The target is the terminase small subunit from Caudoviricetes.

Target sequence: MNTHREDAAFFLERARTNPDTAEALADSTAAVAHATLALVEEQRTANLQAYMADTMAERRNTKGVGAAGLKVIDDWISEKMKEIRERLGMEK

Starting binder: SLVLALLMAAAAVPAVLRFVDAVRRVRRRRWRRARDSDDDDPDARIEAWKKEKEINQLYQNGREVALEVLERVAELVARASSSRRRRRRRR

Predicted starting complex, target first:
């Protein structure tokens, strides 16, 4: 299974070496589509990392909820961090 | 016109993401100012935190939907562009 970055490079190279204009256009279009998919993956990662950072900043600034309140908040954060790490493919 | 759809989505989706982020930043600035001026009941603070969490999740869900639209359009373009060149007849 190839990454989208690898597929974009493959189709781009095949388009550049093919003198048939229709075939080269089709391969160029596929290359752009796969490059777009690679960018989507990068943006998704960035969005999740920003969400993690925002969540931790909110936790750090949370005051006046008592020990029971902090436990509720920390339990919720723990579940969200597990979900995010799984979506990012992080080991742990 | 799948190619046109891809170009439009590729232009529109980043703009939507930037707009969502800008709205979120303004809302959080206002929320923090309101919170700092009212320092009461711990239970009220917990409920305010839960509401903020729910709203932040809505922003994240919106960003994900926008990316899923772009992802889906790009996947369709990739399939359509390569299916004519590959042996599409069963062999």
């Amino acid at each position: 299974m190839n990454t989208h970055r690898e597929d974009a490079a493959f189709f781009l190279e095949r388009a550049r070496t093919n003198p048939d204009t229709a075939e080269a256009l089709a391969d160029s279009t596929a290359a752009v589509a796969h490059a777009t998919l690679a960018l989507v993956e990068e943006q998704r990662t960035a969005n999740l990392q920003a969400y993690m950072a925002d969540t931790m900043a909110e936790r750090r600034n949370t005051k006046g909820v008592g020990a029971a309140g902090l436990k509720v908040i920390d339990d919720w954060i723990s579940e969200k961090m597990k979900e995010i790490r799984e979506r990012l493919g992080m080991e742990k | 016109s799948l190619v046109l759809a891809l170009l439009m989505a590729a232009a529109a989706v980043p703009a939507v993401l930037r707009f969502v982020d800008a709205v979120r930043r303004v809302r959080r600035r206002r929320w923090r100012r309101a919170r700092d001026s009212d320092d009461d009941d711990p239970d009220a603070r917990i409920e305010a935190w839960k509401k903020e969490k729910e709203i932040n999740q809505l922003y994240q869900n919106g960003r994900e939907v926008a990316l899923e639209v772009l992802e889906r359009v790009a996947e369709l373009v990739a399939r359509a562009s390569s299916s004519r060149r590959r042996r599409r007849r069963r062999r």

All structures and binding effects here were computed, not measured.

## Variant 1: A10I and W31F

A10 and W31, in the binder's first helix, had no steady hold on the target. Following A10I and W31F, the target was predicted to be bound about as well as before, so the starting design remained the template. I10 only grazed target V32 and T36, and F31 target E58, probably too lightly to matter.

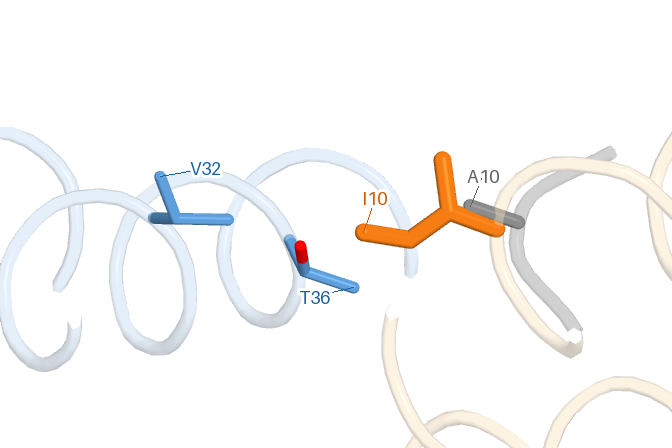
A10I beside target V32 and T36, with the old side chain gray, the new one orange and target residues blue. Here and below, any dashes link polar atoms that lie close in one sampled model; some don't hold up in repeat predictions, and the text doesn't count them.

## Variant 2: R24E and R45F

R24 formed a salt bridge with target D54, while R45, in the second helix, touched target G64 and hydrogen-bonded to the backbone of K63. Binding was computed to be tighter, and this became the template. E24 made no lasting contact, but F45 lay against target T62 and V65. An aromatic ring may suit that partly nonpolar patch, though neither change was tested alone.

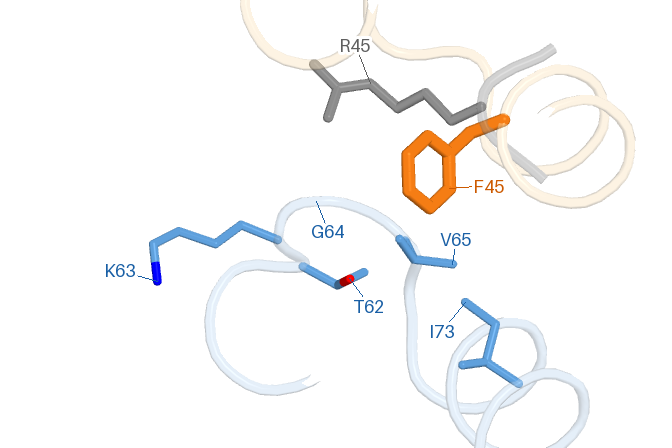
R45F with target T62, K63, G64, V65 and I73.

## Variant 3: R35A and R85L

R35 paired with target E58. R85, late in the second helix, bridged to target E23 and D27 but sat near the like-charged R14. Predicted affinity stood far below the template's. Neither new residue kept a steady contact, the binder shifted, and its R28 lost target D54. Removing charged anchors at distant sites together may have unsettled the pose.

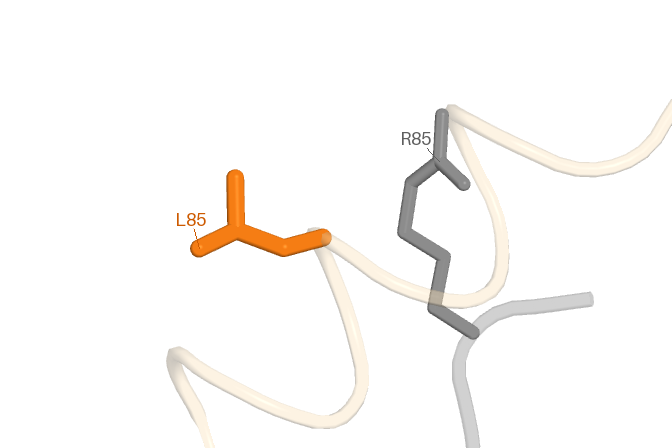
R85L, with the old binder laid onto the new pose and no target residue close enough to draw.

## Variant 4: I46V and L67W

In the second helix, I46 touched target G69, and L67 nestled against target V40, Q43 and R44. In modelled binding, the pair was a large step backward. V46 kept G69 and added target V72, whereas W67 lost R44, and binder L17 came off Q43. Tryptophan may have been too bulky between the helices.

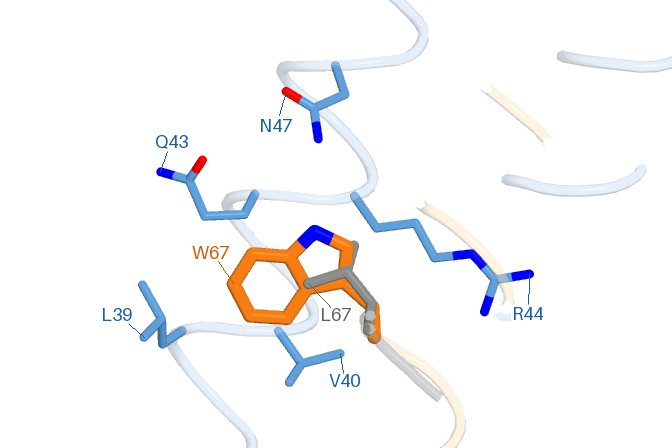
L67W with target L39, V40, Q43, R44 and N47.

## Variant 5: A74R and R85Q

A74 sat against target T36 and L37, and R85 bridged to target E23 and D27. Given these changes, the model expected greatly diminished binding. No reliable arrangement of the complex emerged. A long, charged arginine plausibly could not fit where alanine had, though losing the salt bridges may also have hurt.

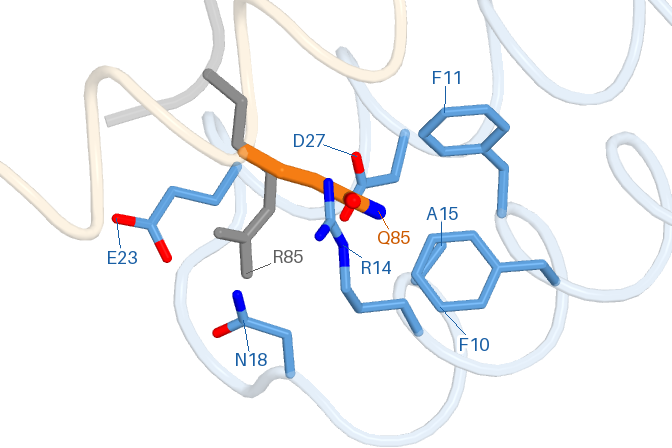
R85Q laid onto the earlier design's pose, near target R14, E23 and D27.

## Variant 6: L67S and L70M

L67 and L70 flanked target V40, with L67 also reaching Q43 and R44, and L70 reaching T36. For this variant, the predicted strength of binding shrank sharply. The model could not place the binder with confidence. Small, polar serine probably left the hydrophobic center underfilled, but methionine's share was unknown.

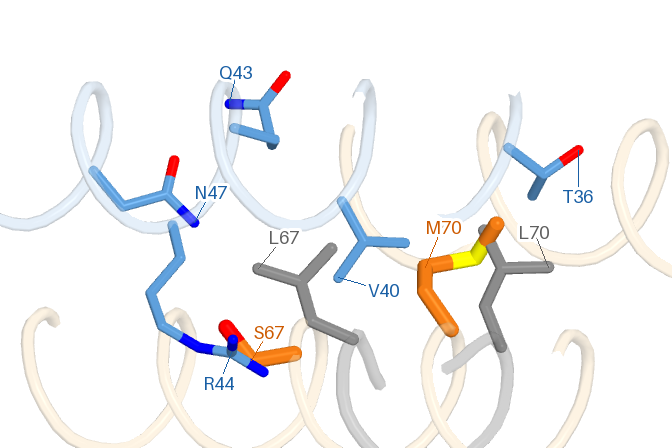
L67S and L70M laid onto the earlier design's pose, near target T36, V40, Q43 and R44.

## Variant 7: Q57D and R88H

Q57, midway along the second helix, hydrogen-bonded to target Y51 and K80, while R88, near the binder's end, brushed target E23. Following both changes, the target was predicted to be bound better, making this the new template. D57 kept the bond to Y51 and formed a salt bridge with K80, and H88 lightly touched target D20, A22 and E23. Placing an acid opposite lysine seemed the likelier source of the gain.

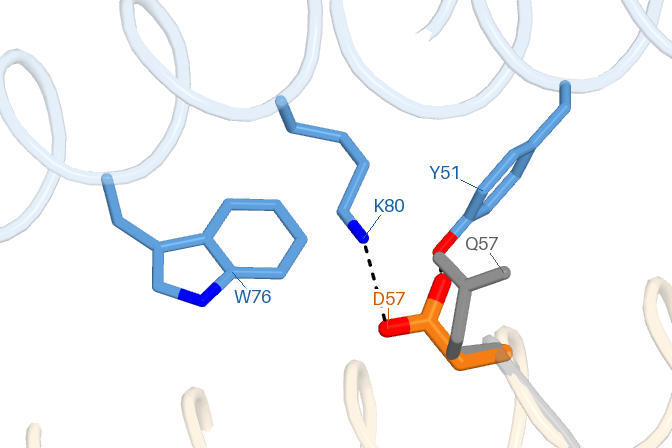
Q57D with target Y51, W76 and K80.

## Variant 8: Q60V and R85W

Q60 rested on target Y51, and R85 still paired with target E23 and D27. The computed result was weaker binding. V60 stayed on Y51, but W85 found no steady partner. The salt bridges seemed to have been given up for too little new packing, and valine is also a poor helix former.

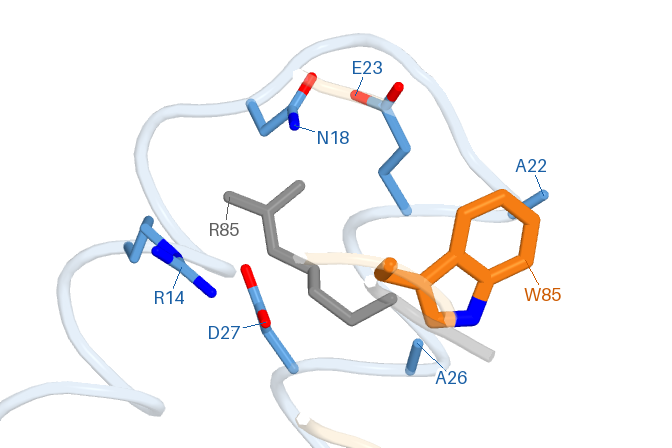
R85W with target R14, E23, A26 and D27.

## Variant 9: P14F, Q60L and R85L

P14, in the first helix, had no regular contact, Q60 lay on target Y51, and R85 bridged to target E23 and D27. Predicted affinity rose above the template's, and all three changes were carried forward. F14 met target Q43, L60 spread across target N47, L48 and Y51, and L85 touched target E23. Binder V3 and L6 also settled onto target V32.

Removing proline may have steadied the helix, while leucine filled more of the surface around Y51. R85L had also appeared in variant 3, so its effect apparently depended on the accompanying changes.

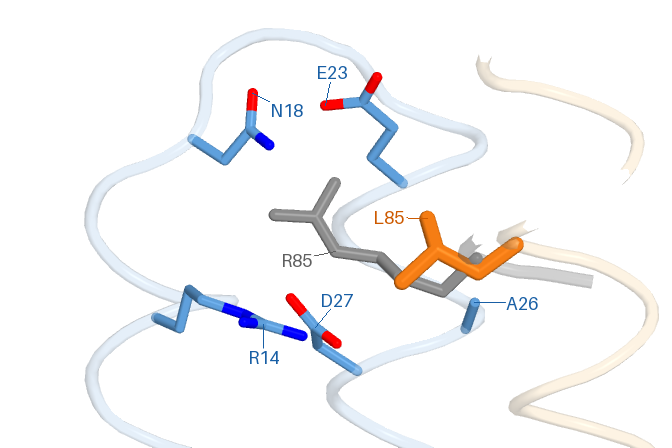
R85L with target R14, N18, E23, A26 and D27.

## Variant 10: F14Q and L70M

F14 leaned on target Q43, and L70 on target T36 and V40. In predicted binding, this was a step backward. Q14 only skimmed Q43. M70 kept leucine's partners, but binder V3 slipped off target V32, and E71 off V40. Losing the ring or adding a more flexible side chain could each have loosened the fit.

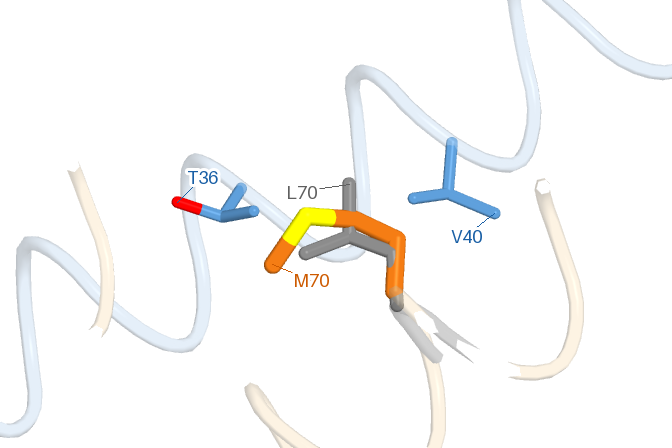
L70M with target T36 and V40.

## Variant 11: R28W and V77T

R28, in the first helix, formed a salt bridge with target D54, and V77, in the second, covered target A33. The model expected much diminished binding. W28 lost D54 and scarcely reached target E58, and binder W31 lost a hydrogen bond to E58. T77 stayed on A33, perhaps putting a hydroxyl where nonpolar contact was preferred.

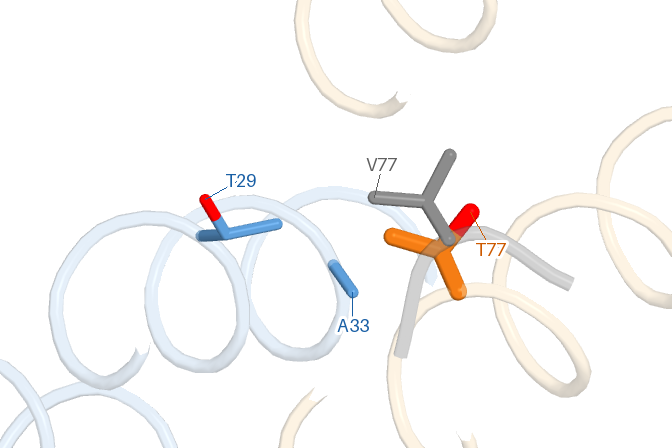
V77T with target T29 and A33.

## Variant 12: R28N and N56H

R28 paired with target D54, while N56, in the second helix, only brushed target Y51. The predicted strength of binding persisted, and the template was kept. N28 made no steady contact, and H56 remained peripheral. The D54 bridge thus looked dispensable, which pointed to tryptophan's bulk or V77T as the trouble in variant 11.

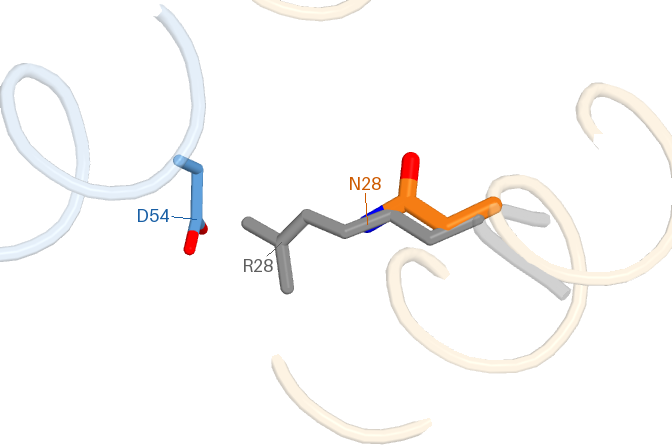
R28N with target D54.

## Variant 13: R32F and H88L

R32, in the first helix, grazed target E58. In this template, H88 hydrogen-bonded to target D20 and touched A22 and E23. Following the changes, the target was predicted to be bound about equally well, so neither was adopted. F32 lay against target E58 and N61, and L88 lost only the D20 bond. E58 traded binder W31 and R35 for R28 and K53, so gains and losses may have canceled.

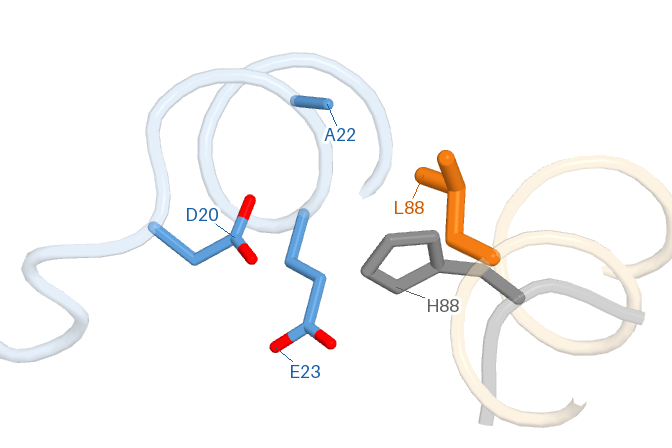
H88L with target D20, A22 and E23.

## Variant 14: W49E and A74K

W49, in the second helix, covered target I73, W76 and I77, while A74 faced target T36 and L37. Binding was computed to be far weaker. The complex had no dependable pose. Both changes put charge against largely nonpolar surfaces, and either could have been enough. Lysine echoed the arginine tried at position 74.

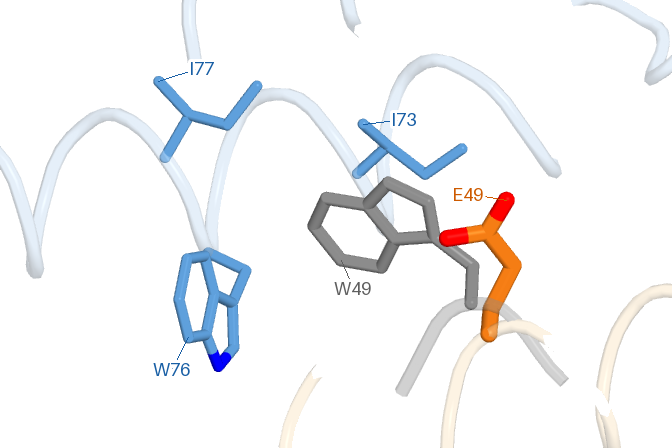
W49E laid onto the earlier design's pose, near target I73, W76 and I77.

## Variant 15: L6F and E64L

L6, early in the first helix, touched target V32, A33 and T36, and E64 formed a salt bridge with target R44. Predicted affinity stood below the template's. F6 kept the same partners, and L64 still touched R44 but could not pair with its charge. Binder D57 also lost its bond to target Y51. The missing salt bridge was a plausible cause, as was crowding by phenylalanine.

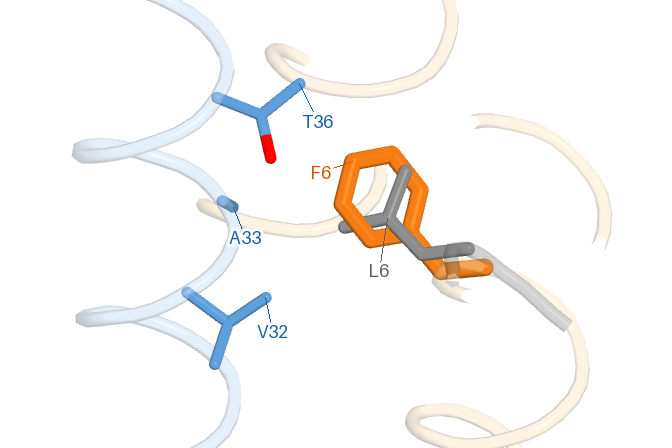
L6F with target V32, A33 and T36.

## Variant 16: L6D, L7Y and E71N

L6 lay on target V32, A33 and T36, with L7 just reaching V32. E71 touched target L37 and V40 and bridged to R44. In modelled binding, the three changes were a major step backward. No convincing placement was found. Aspartate on a nonpolar patch and the loss of an acid beside R44 were both likely liabilities.

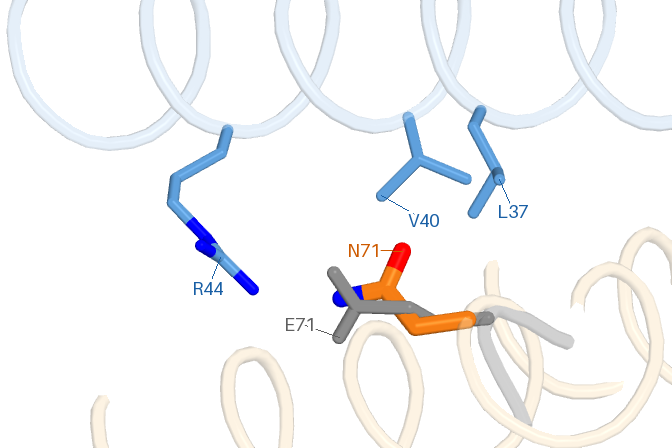
E71N laid onto the earlier design's pose, near target L37, V40 and R44.

## What this target wants

The best design was variant 9, carrying P14F, R24E, R45F, Q57D, Q60L, R85L and R88H. It was predicted to bind far better than the starting design, with a confidently modelled interface.

Final binder: SLVLALLMAAAAVFAVLRFVDAVERVRRRRWRRARDSDDDDPDAFIEAWKKEKEINDLYLNGREVALEVLERVAELVARASSSRLRRHRRR

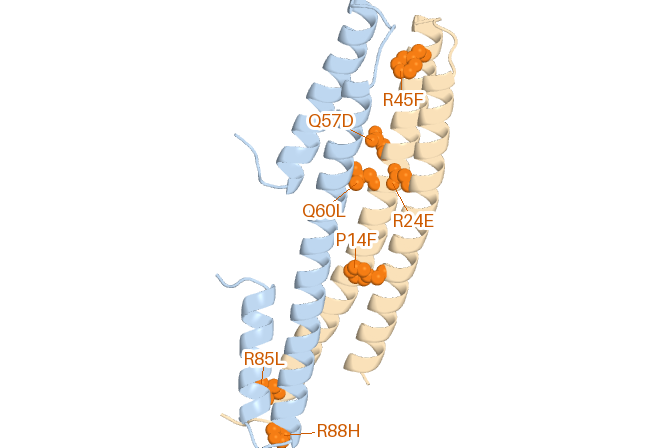
The final complex, with the target pale blue, the binder pale orange and the side chains that differ from the start as orange spheres.

Because changes came in groups, the lessons about single positions are inferences. The predictions favored a close, nonpolar fit along the target helix from V32 to Y51: leucines at binder positions 6, 60, 67 and 70, a small alanine at 74 and valine at 77. They also favored aromatic rings at binder 14, 45 and 49, facing target Q43, V65 and the patch around W76, respectively.

Among charged contacts, the model favored acids at binder 57, opposite target K80, and at 64 and 71, opposite target R44. Binder positions 28, 32, 56, 85 and 88 were more tolerant, depending on what else changed. The changes to avoid, by these predictions, were charges at binder 6, 49 or 74, a much larger or smaller residue at 67, and removal of the acids beside target R44.